# Tuning a minibinder against hydroxymyristoyl-ACP dehydratase

The starting design is a 94-residue minibinder set against hydroxymyristoyl-ACP dehydratase from Bacteroidota.

Starting design: MKTRYEYDFKKYIKKVLPIMKKSKKVKIKKPDEYLTLKEAREDVAKFVKLILKKFYGYEDVDIETIKNSPGAFLIIEYLIKKEGIESLLKKINE

Target: MLVQGKPILDIIPQRPPFVMIDALVECDRTSSISGLYITEDNIFSENGLFTEPGLIENIAQTVAAGASYYFKNFGDGGDEVPMGYIGAIKDLEINFLPKVNSNITTEVKTMHEILDITIIVGKVFSDGKLAAECSMKIFIDRANEILKL

Co-folded model of the target and the binder:
């Protein structure tokens, strides 16, 4: 366990009510594992289930937390971490939605880095079963500021 | 049962802007009048802020918090699926 509870806010840009991880379990340069206990009052909980916007946010925050933690603890001489935004989500496959009052574990891995685009794969596990997985395309934030609509 | 989704956030923003333009509470431009994705995202975030107030009771979520949260933008389509466009706009315009 690398980070747990309130300190998670120091390694992600998201803030309440959109915080969708409460722990960073492990990370290295290309992979991260997070945890979340899903409460009934979570904004993305509905009818006792954690919904697809929450799953997307949980995976995105796992990427952000791991990158931030790795940079702060193993930084390779750069003076800032590039900010990114999710441009696309591809093949988000939901086998089932996790239940409220359960823990999920999310694993992300960087698959490709090409120019200003990073491709990651994320997998969400609930009760040891694969609940969801997807591929995300992440753009570096400076490119986002000038992208034409 | 497996469910499969695909999201392109640029296309998503273009899709929701005309719907949001029917709101009287947030000034929304036509999609082709935005110069950048950043400009469009700013206005969509203002609409999400109103949704958070009207549907979730979150009075003071700032725009930067919304802009940093891709899941927050997806609330628009989620509510449209759940309640329909007319119901969404009626409550927003109250």
């Amino acid at each position: 366990m690398l980070v747990q509870g309130k300190p998670i806010l120091d390694i992600i840009p998201q803030r309440p009510p959109f915080v969708m991880i409460d722990a960073l379990v492990e990370c290295d340069r290309t992979s991260s594992i997070s945890g979340l206990y899903i409460t009934e009052d979570n904004i993305f909980s509905e009818n006792g289930l954690f919904t697809e916007p929450g799953l997307i946010e949980n995976i995105a925050q796992t990427v952000a937390a791991g990158a931030s933690y790795y940079f702060k603890n193993f930084g390779d001489g750069g003076d800032e971490v590039p900010m990114g935004y999710i441009g696309a989500i591809k093949d988000l496959e939901i086998n089932f939605l996790p239940k409220v009052n359960s823990n999920i574990t999310t694993e992300v891995k960087t698959m490709h880095e090409i120019l200003d685009i990073t491709i990651i794969v994320g997998k969400v596990f609930s009760d040891g079963k694969l609940a969801a997985e997807c591929s995300m395309k992440i753009f570096i934030d400076r490119a986002n500021e000038i992208l034409k609509l | 049962m497996k469910t499969r989704y695909e999201y392109d956030f640029k296309k998503y923003i273009k899709k929701v802007l005309p719907i949001m333009k029917k709101s009287k509470k947030v000034k929304i431009k036509k999609p082709d009048e935005y110069l950048t994705l950043k400009e469009a995202r700013e206005d969509v975030a203002k609409f999400v802020k109103l949704i958070l107030k009207k549907f979730y009771g979150y009075e003071d979520v700032d725009i930067e918090t919304i802009k940093n949260s891709p899941g927050a933008f997806l609330i628009i389509e989620y509510l449209i699926k759940k309640e329909g466009i007319e119901s969404l706009l009626k409550k927003i315009n109250e």

The binder's first strand and the residues after it pair with a target strand, through backbone hydrogen bonds from T3, Y5, Y7 and F9. Its second helix meets the target's C-terminal tail. Its fourth helix lies against target P53, I56 and E57, and several binder side chains gather around target F18.

All structures and effects here are computed from models of the interface, not measured. Each round makes substitutions in the template, the best design so far.

## Round 1: L37M + A72M

The predicted effect of L37M + A72M is strongly negative. In the second helix, M37 keeps leucine's contacts with target Y85 and L147, but its backbone hydrogen bond moves from target L147 to E145. In the fourth helix, M72 loses alanine's contact with target F18, perhaps because the longer chain does not fit. The starting design remains the template.

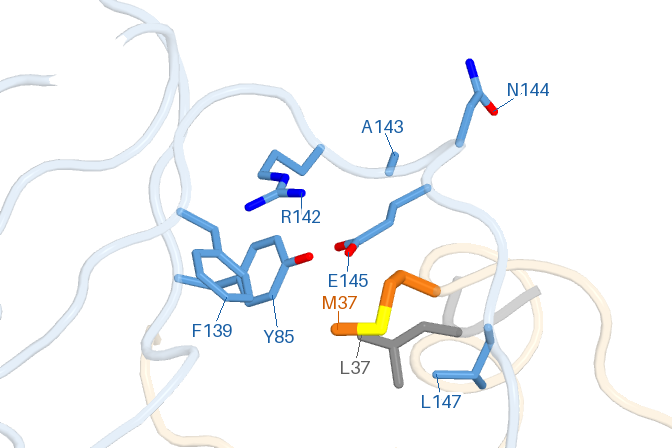
L37M among target Y85, F139, E145 and L147, with the old side chain gray, the new one orange and target residues blue. These views use one predicted model apiece and draw its polar contacts as dashes; the text counts only contacts that most of the models share.

## Round 2: Y7S + R41Q

With Y7S + R41Q, the design is predicted to bind worse. Y7, in the loop after the strand, rests against target I56 and I89 and pairs with the latter's backbone. Serine keeps none of this, and the bond from T3 to target I94 also goes, suggesting that bulk here helps seat the strand. Q41 loses only a marginal contact with target N144. Both substitutions are dropped.

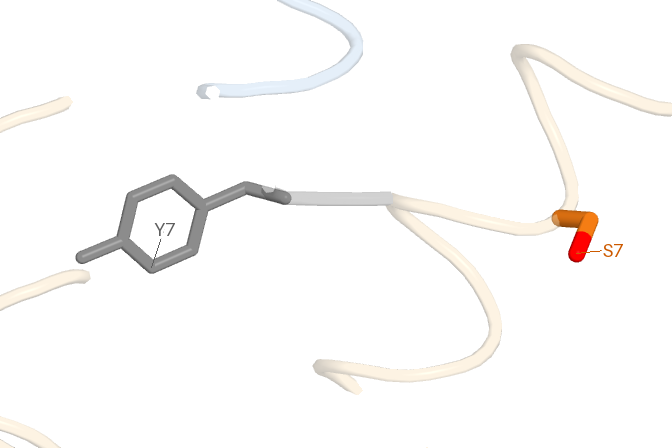
Y7S, with the old binder laid onto the new pose.

## Round 3: D8Y + I13V

D8Y + I13V is predicted to bind much worse. Y8 settles against target G87, which aspartate only grazed, while V13 in the first helix loses a faint contact with target L149. The binder shifts, and backbone bonds to target L92 and I94 disappear. Disturbed strand pairing is a plausible cause, and the template stands.

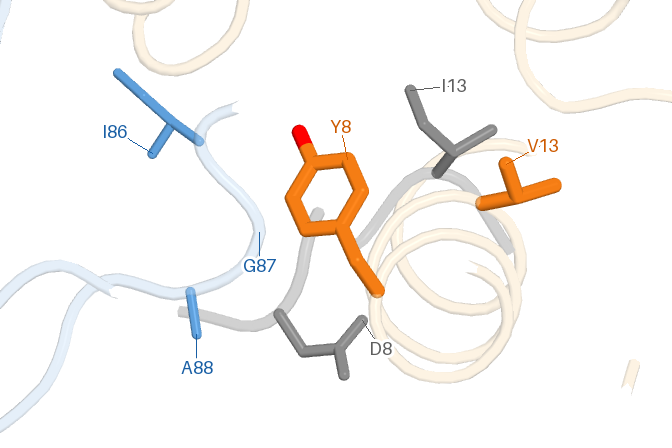
D8Y + I13V with target I86, G87 and A88, the old binder laid onto the new pose.

## Round 4: S69K + A72R

For S69K + A72R, the predicted effect is large and negative. Both original residues are small and sit against target F18. Long, charged chains may be hard to accommodate beside that ring, but the model gives no reliable placement from which to read new contacts. The pair is discarded.

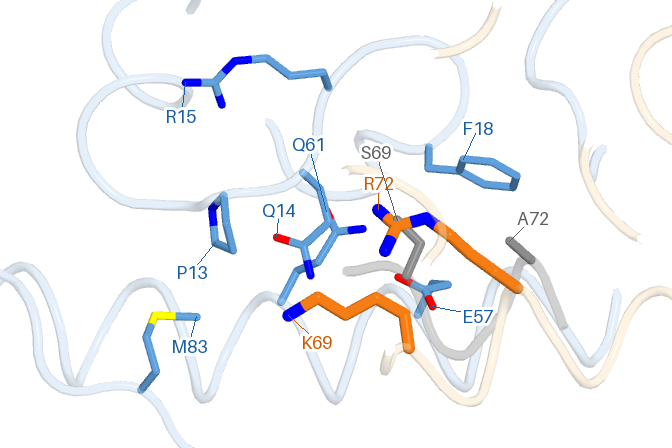
S69K + A72R with target Q14, R15, F18 and E57.

## Round 5: F9V + Y58K

The predicted effect of F9V + Y58K is roughly neutral. V9 keeps the backbone bond to target G87 but no longer reaches target I86 or I89. In a loop, K58 gives up tyrosine's contact with target P17 and only brushes target I43. Neither ring appears essential, but without a gain the template stays.

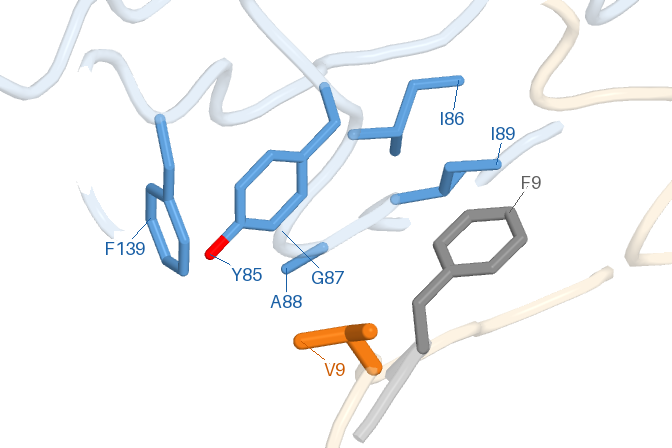
F9V beside target I86, G87 and I89.

## Round 6: N68H + P70V

N68H + P70V is predicted to bind better. In the third helix, H68 retains the contact with target P13 and the hydrogen bond to target Q14, and adds packing against target Q14 and M83.

V70, at the start of the fourth helix, still touches target I86 and now hydrogen-bonds through its backbone to target E57. Proline lacks an amide hydrogen, so replacing it plausibly frees a donor for the glutamate. Either substitution could supply the gain, and both enter the template.

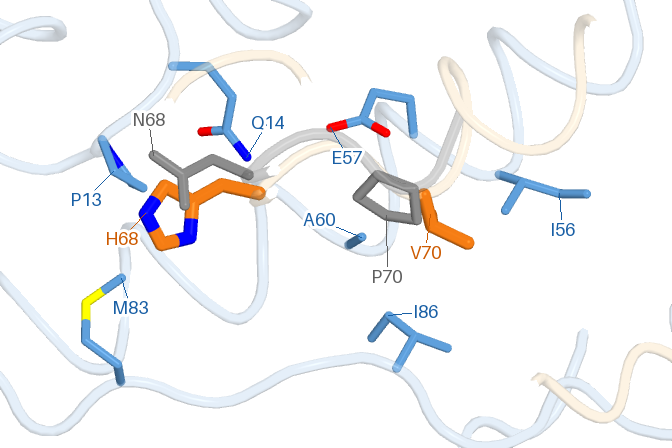
N68H + P70V with target P13, Q14, E57, M83 and I86.

## Round 7: K38W + G71F

K38W + G71F has a strongly negative predicted effect. In the second helix, W38 trades a salt bridge with target E145 for contact with target A143, and nearby hydrogen bonds to the tail are lost. F71 keeps its backbone bond to target E57 and reaches target F44, but a ring may crowd a site that held glycine. Neither is kept.

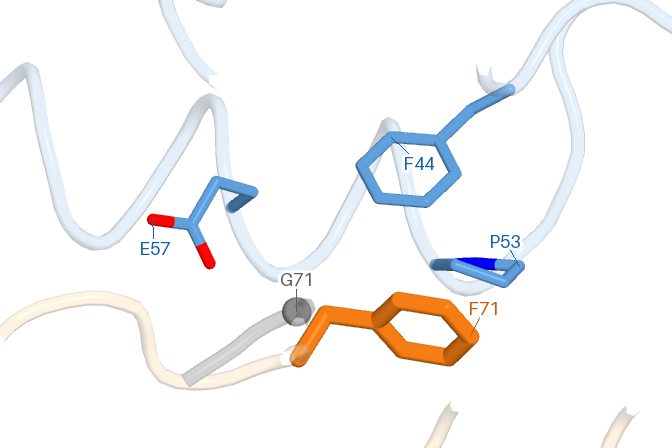
G71F among target F44, P53 and E57.

## Round 8: Y5R + K81R

For Y5R + K81R, the predicted effect is positive. R5 preserves strand pairing with target L92 and forms a salt bridge with target E52. From the fourth helix, R81 bridges to the same glutamate, where lysine had no lasting contact. Matching this negative charge probably helps, although the arginines' separate shares are unknown. Both join H68 and V70 in the template.

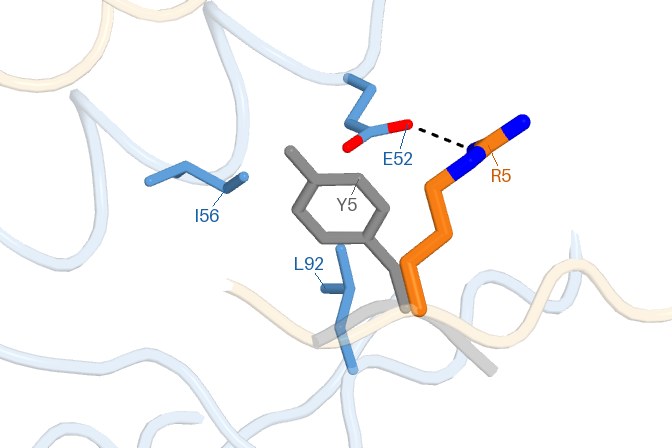
Y5R beside target E52, I56 and L92.

## Round 9: R4Q + L74F

The design carrying R4Q + L74F is predicted to bind far worse. On the strand, neutral Q4 loses the salt bridge with target E93. In the fourth helix, F74 stays against target I56 but exchanges target P53 for I89. Lost charge pairing or a poorer fit could be responsible, and the template is unchanged.

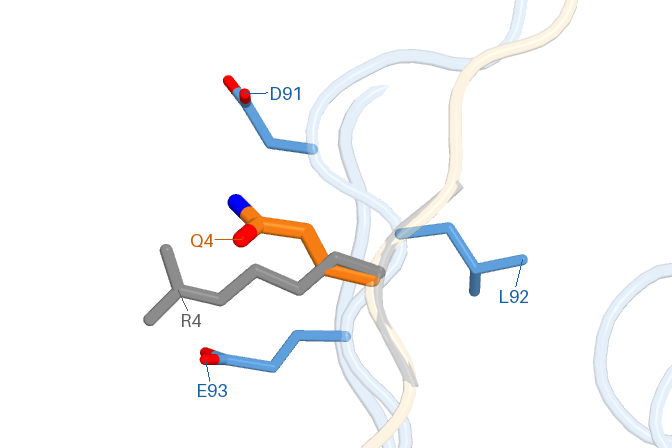
R4Q beside target D91, L92 and E93.

## Round 10: Y7L + L74R

Y7L + L74R gives a large negative predicted effect. L7 holds on to target I89 but cannot make the hydrogen bond that Y7 now offers target E52. R74 gains a salt bridge with that glutamate, yet places a charged side chain against nonpolar target P53 and I56, which may cost more than it returns. The pair is set aside.

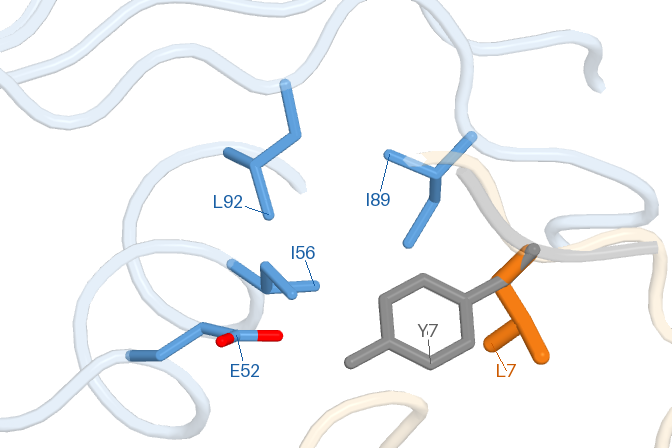
Y7L among target E52, I56, I89 and L92.

## Round 11: S69H + V70Y

With S69H + V70Y, predicted binding is much worse. H69 stays beside target F18 and adds target Q14. Y70 lies against target Y85 and I86, giving up valine's contact with target I56 and its backbone bond to target E57. The ring may be too large for this helix end to seat properly. The template keeps S69 and V70.

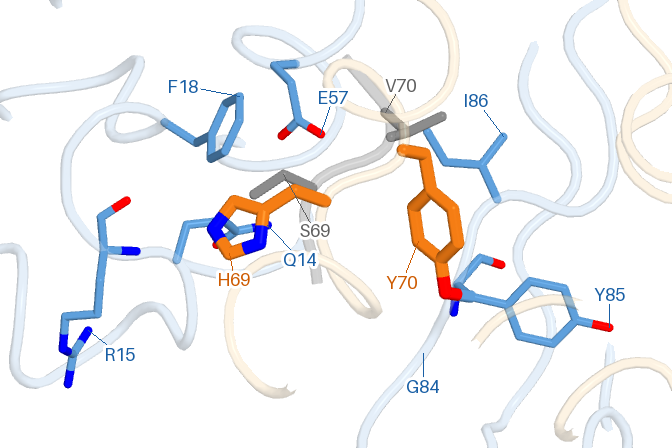
S69H + V70Y with target Q14, F18, E57, Y85 and I86.

## Round 12: Y7W + A72W

The predicted effect of Y7W + A72W is strongly negative. W7 spreads along target G87, A88 and I89 but loses the hydrogen bond to target E52. W72 reaches beyond target F18 to I43 and F44, while T3 loses its pairing with target I94. Making room for the rings may strain the rest of the interface, and neither is retained.

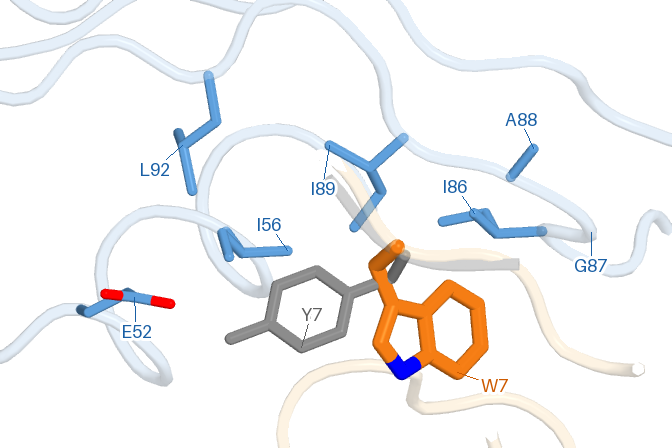
Y7W near target E52, G87, A88 and I89.

## Round 13: L37I + G71A

L37I + G71A is predicted to bind worse. I37 keeps leucine's interactions and adds packing against the target's tail. A71 gains packing against target F44, P53 and E57, but V70 loses target I56 and L74 loses target P53. Even a methyl group may nudge the fourth helix outward. The template stands.

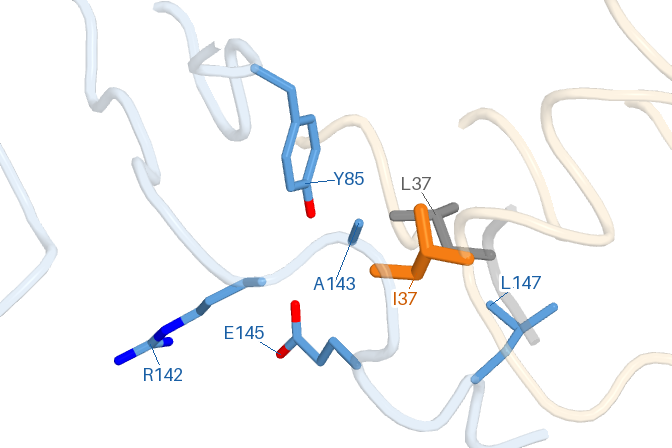
L37I beside target Y85, E145 and L147.

## Round 14: L74E + R81M

For L74E + R81M, the predicted effect is sharply negative. E74 loses contact with target I56 and brings a negative charge close to target E52, while M81 removes a salt bridge to that same residue. Both changes plausibly spoil the charge match, and both are dropped.

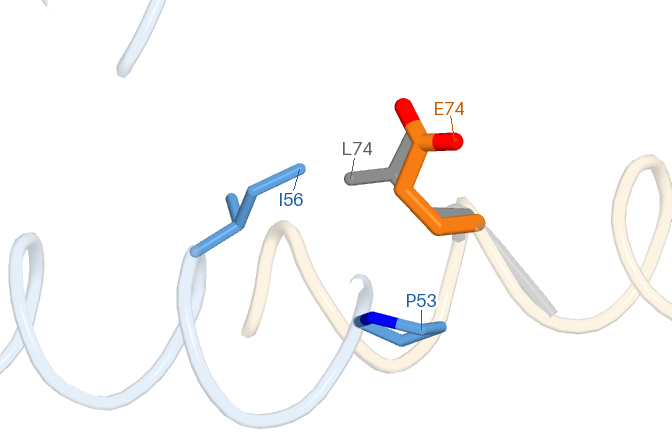
L74E beside target P53 and I56.

## Round 15: D8A + I66D

D8A + I66D is predicted to bind far worse. A8, like aspartate, only skims the target near G87. In the third helix, D66 loses a faint contact with target F18, and neighboring T65 loses its hydrogen bond to target R15. These modest changes do not readily explain so large an effect. Neither substitution is adopted.

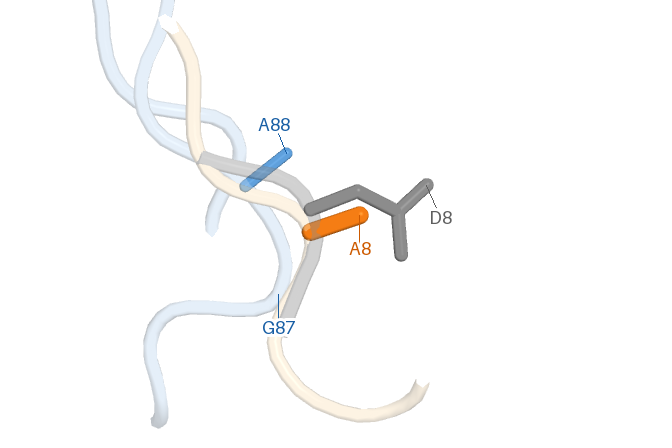
D8A near target G87 and A88.

## The resulting design

The best design carries Y5R + N68H + P70V + K81R. It is predicted to bind far better than the start, with a confidently modelled interface.

Final design: MKTRREYDFKKYIKKVLPIMKKSKKVKIKKPDEYLTLKEAREDVAKFVKLILKKFYGYEDVDIETIKHSVGAFLIIEYLIRKEGIESLLKKINE

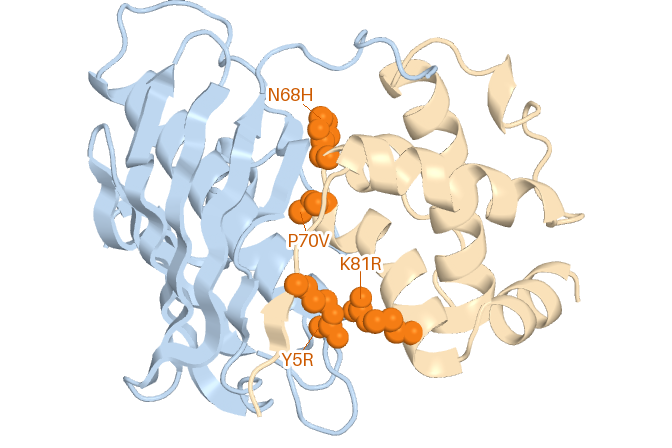
The final complex, with the target pale blue, the binder pale orange and side chains that differ from the start as orange spheres.

## What this target wants

The predictions favor backbone pairing from binder positions 3, 5, 7 and 9 to the target strand running from G87 to I94. They also favor partners for the target's glutamates: R5, R81 and Y7 for target E52, R4 for target E93, Y78 and K82 for target E46, and the backbone of V70 and G71 for target E57.

Elsewhere, fit appears to matter more than added bulk. The favored design places H68 against target P13 and Q14, L74 against target P53 and I56, and L37 against target Y85. It keeps S69, G71 and A72 small, with nonpolar L52, V61 and I75 around target F18.

The predictions disfavor enlarging binder position 69, 71 or 72, placing tyrosine at 70, putting a charge or an aromatic ring at 74, and replacing Y7, D8 or L37. Because every substitution came with a partner, these single-position preferences remain inferences.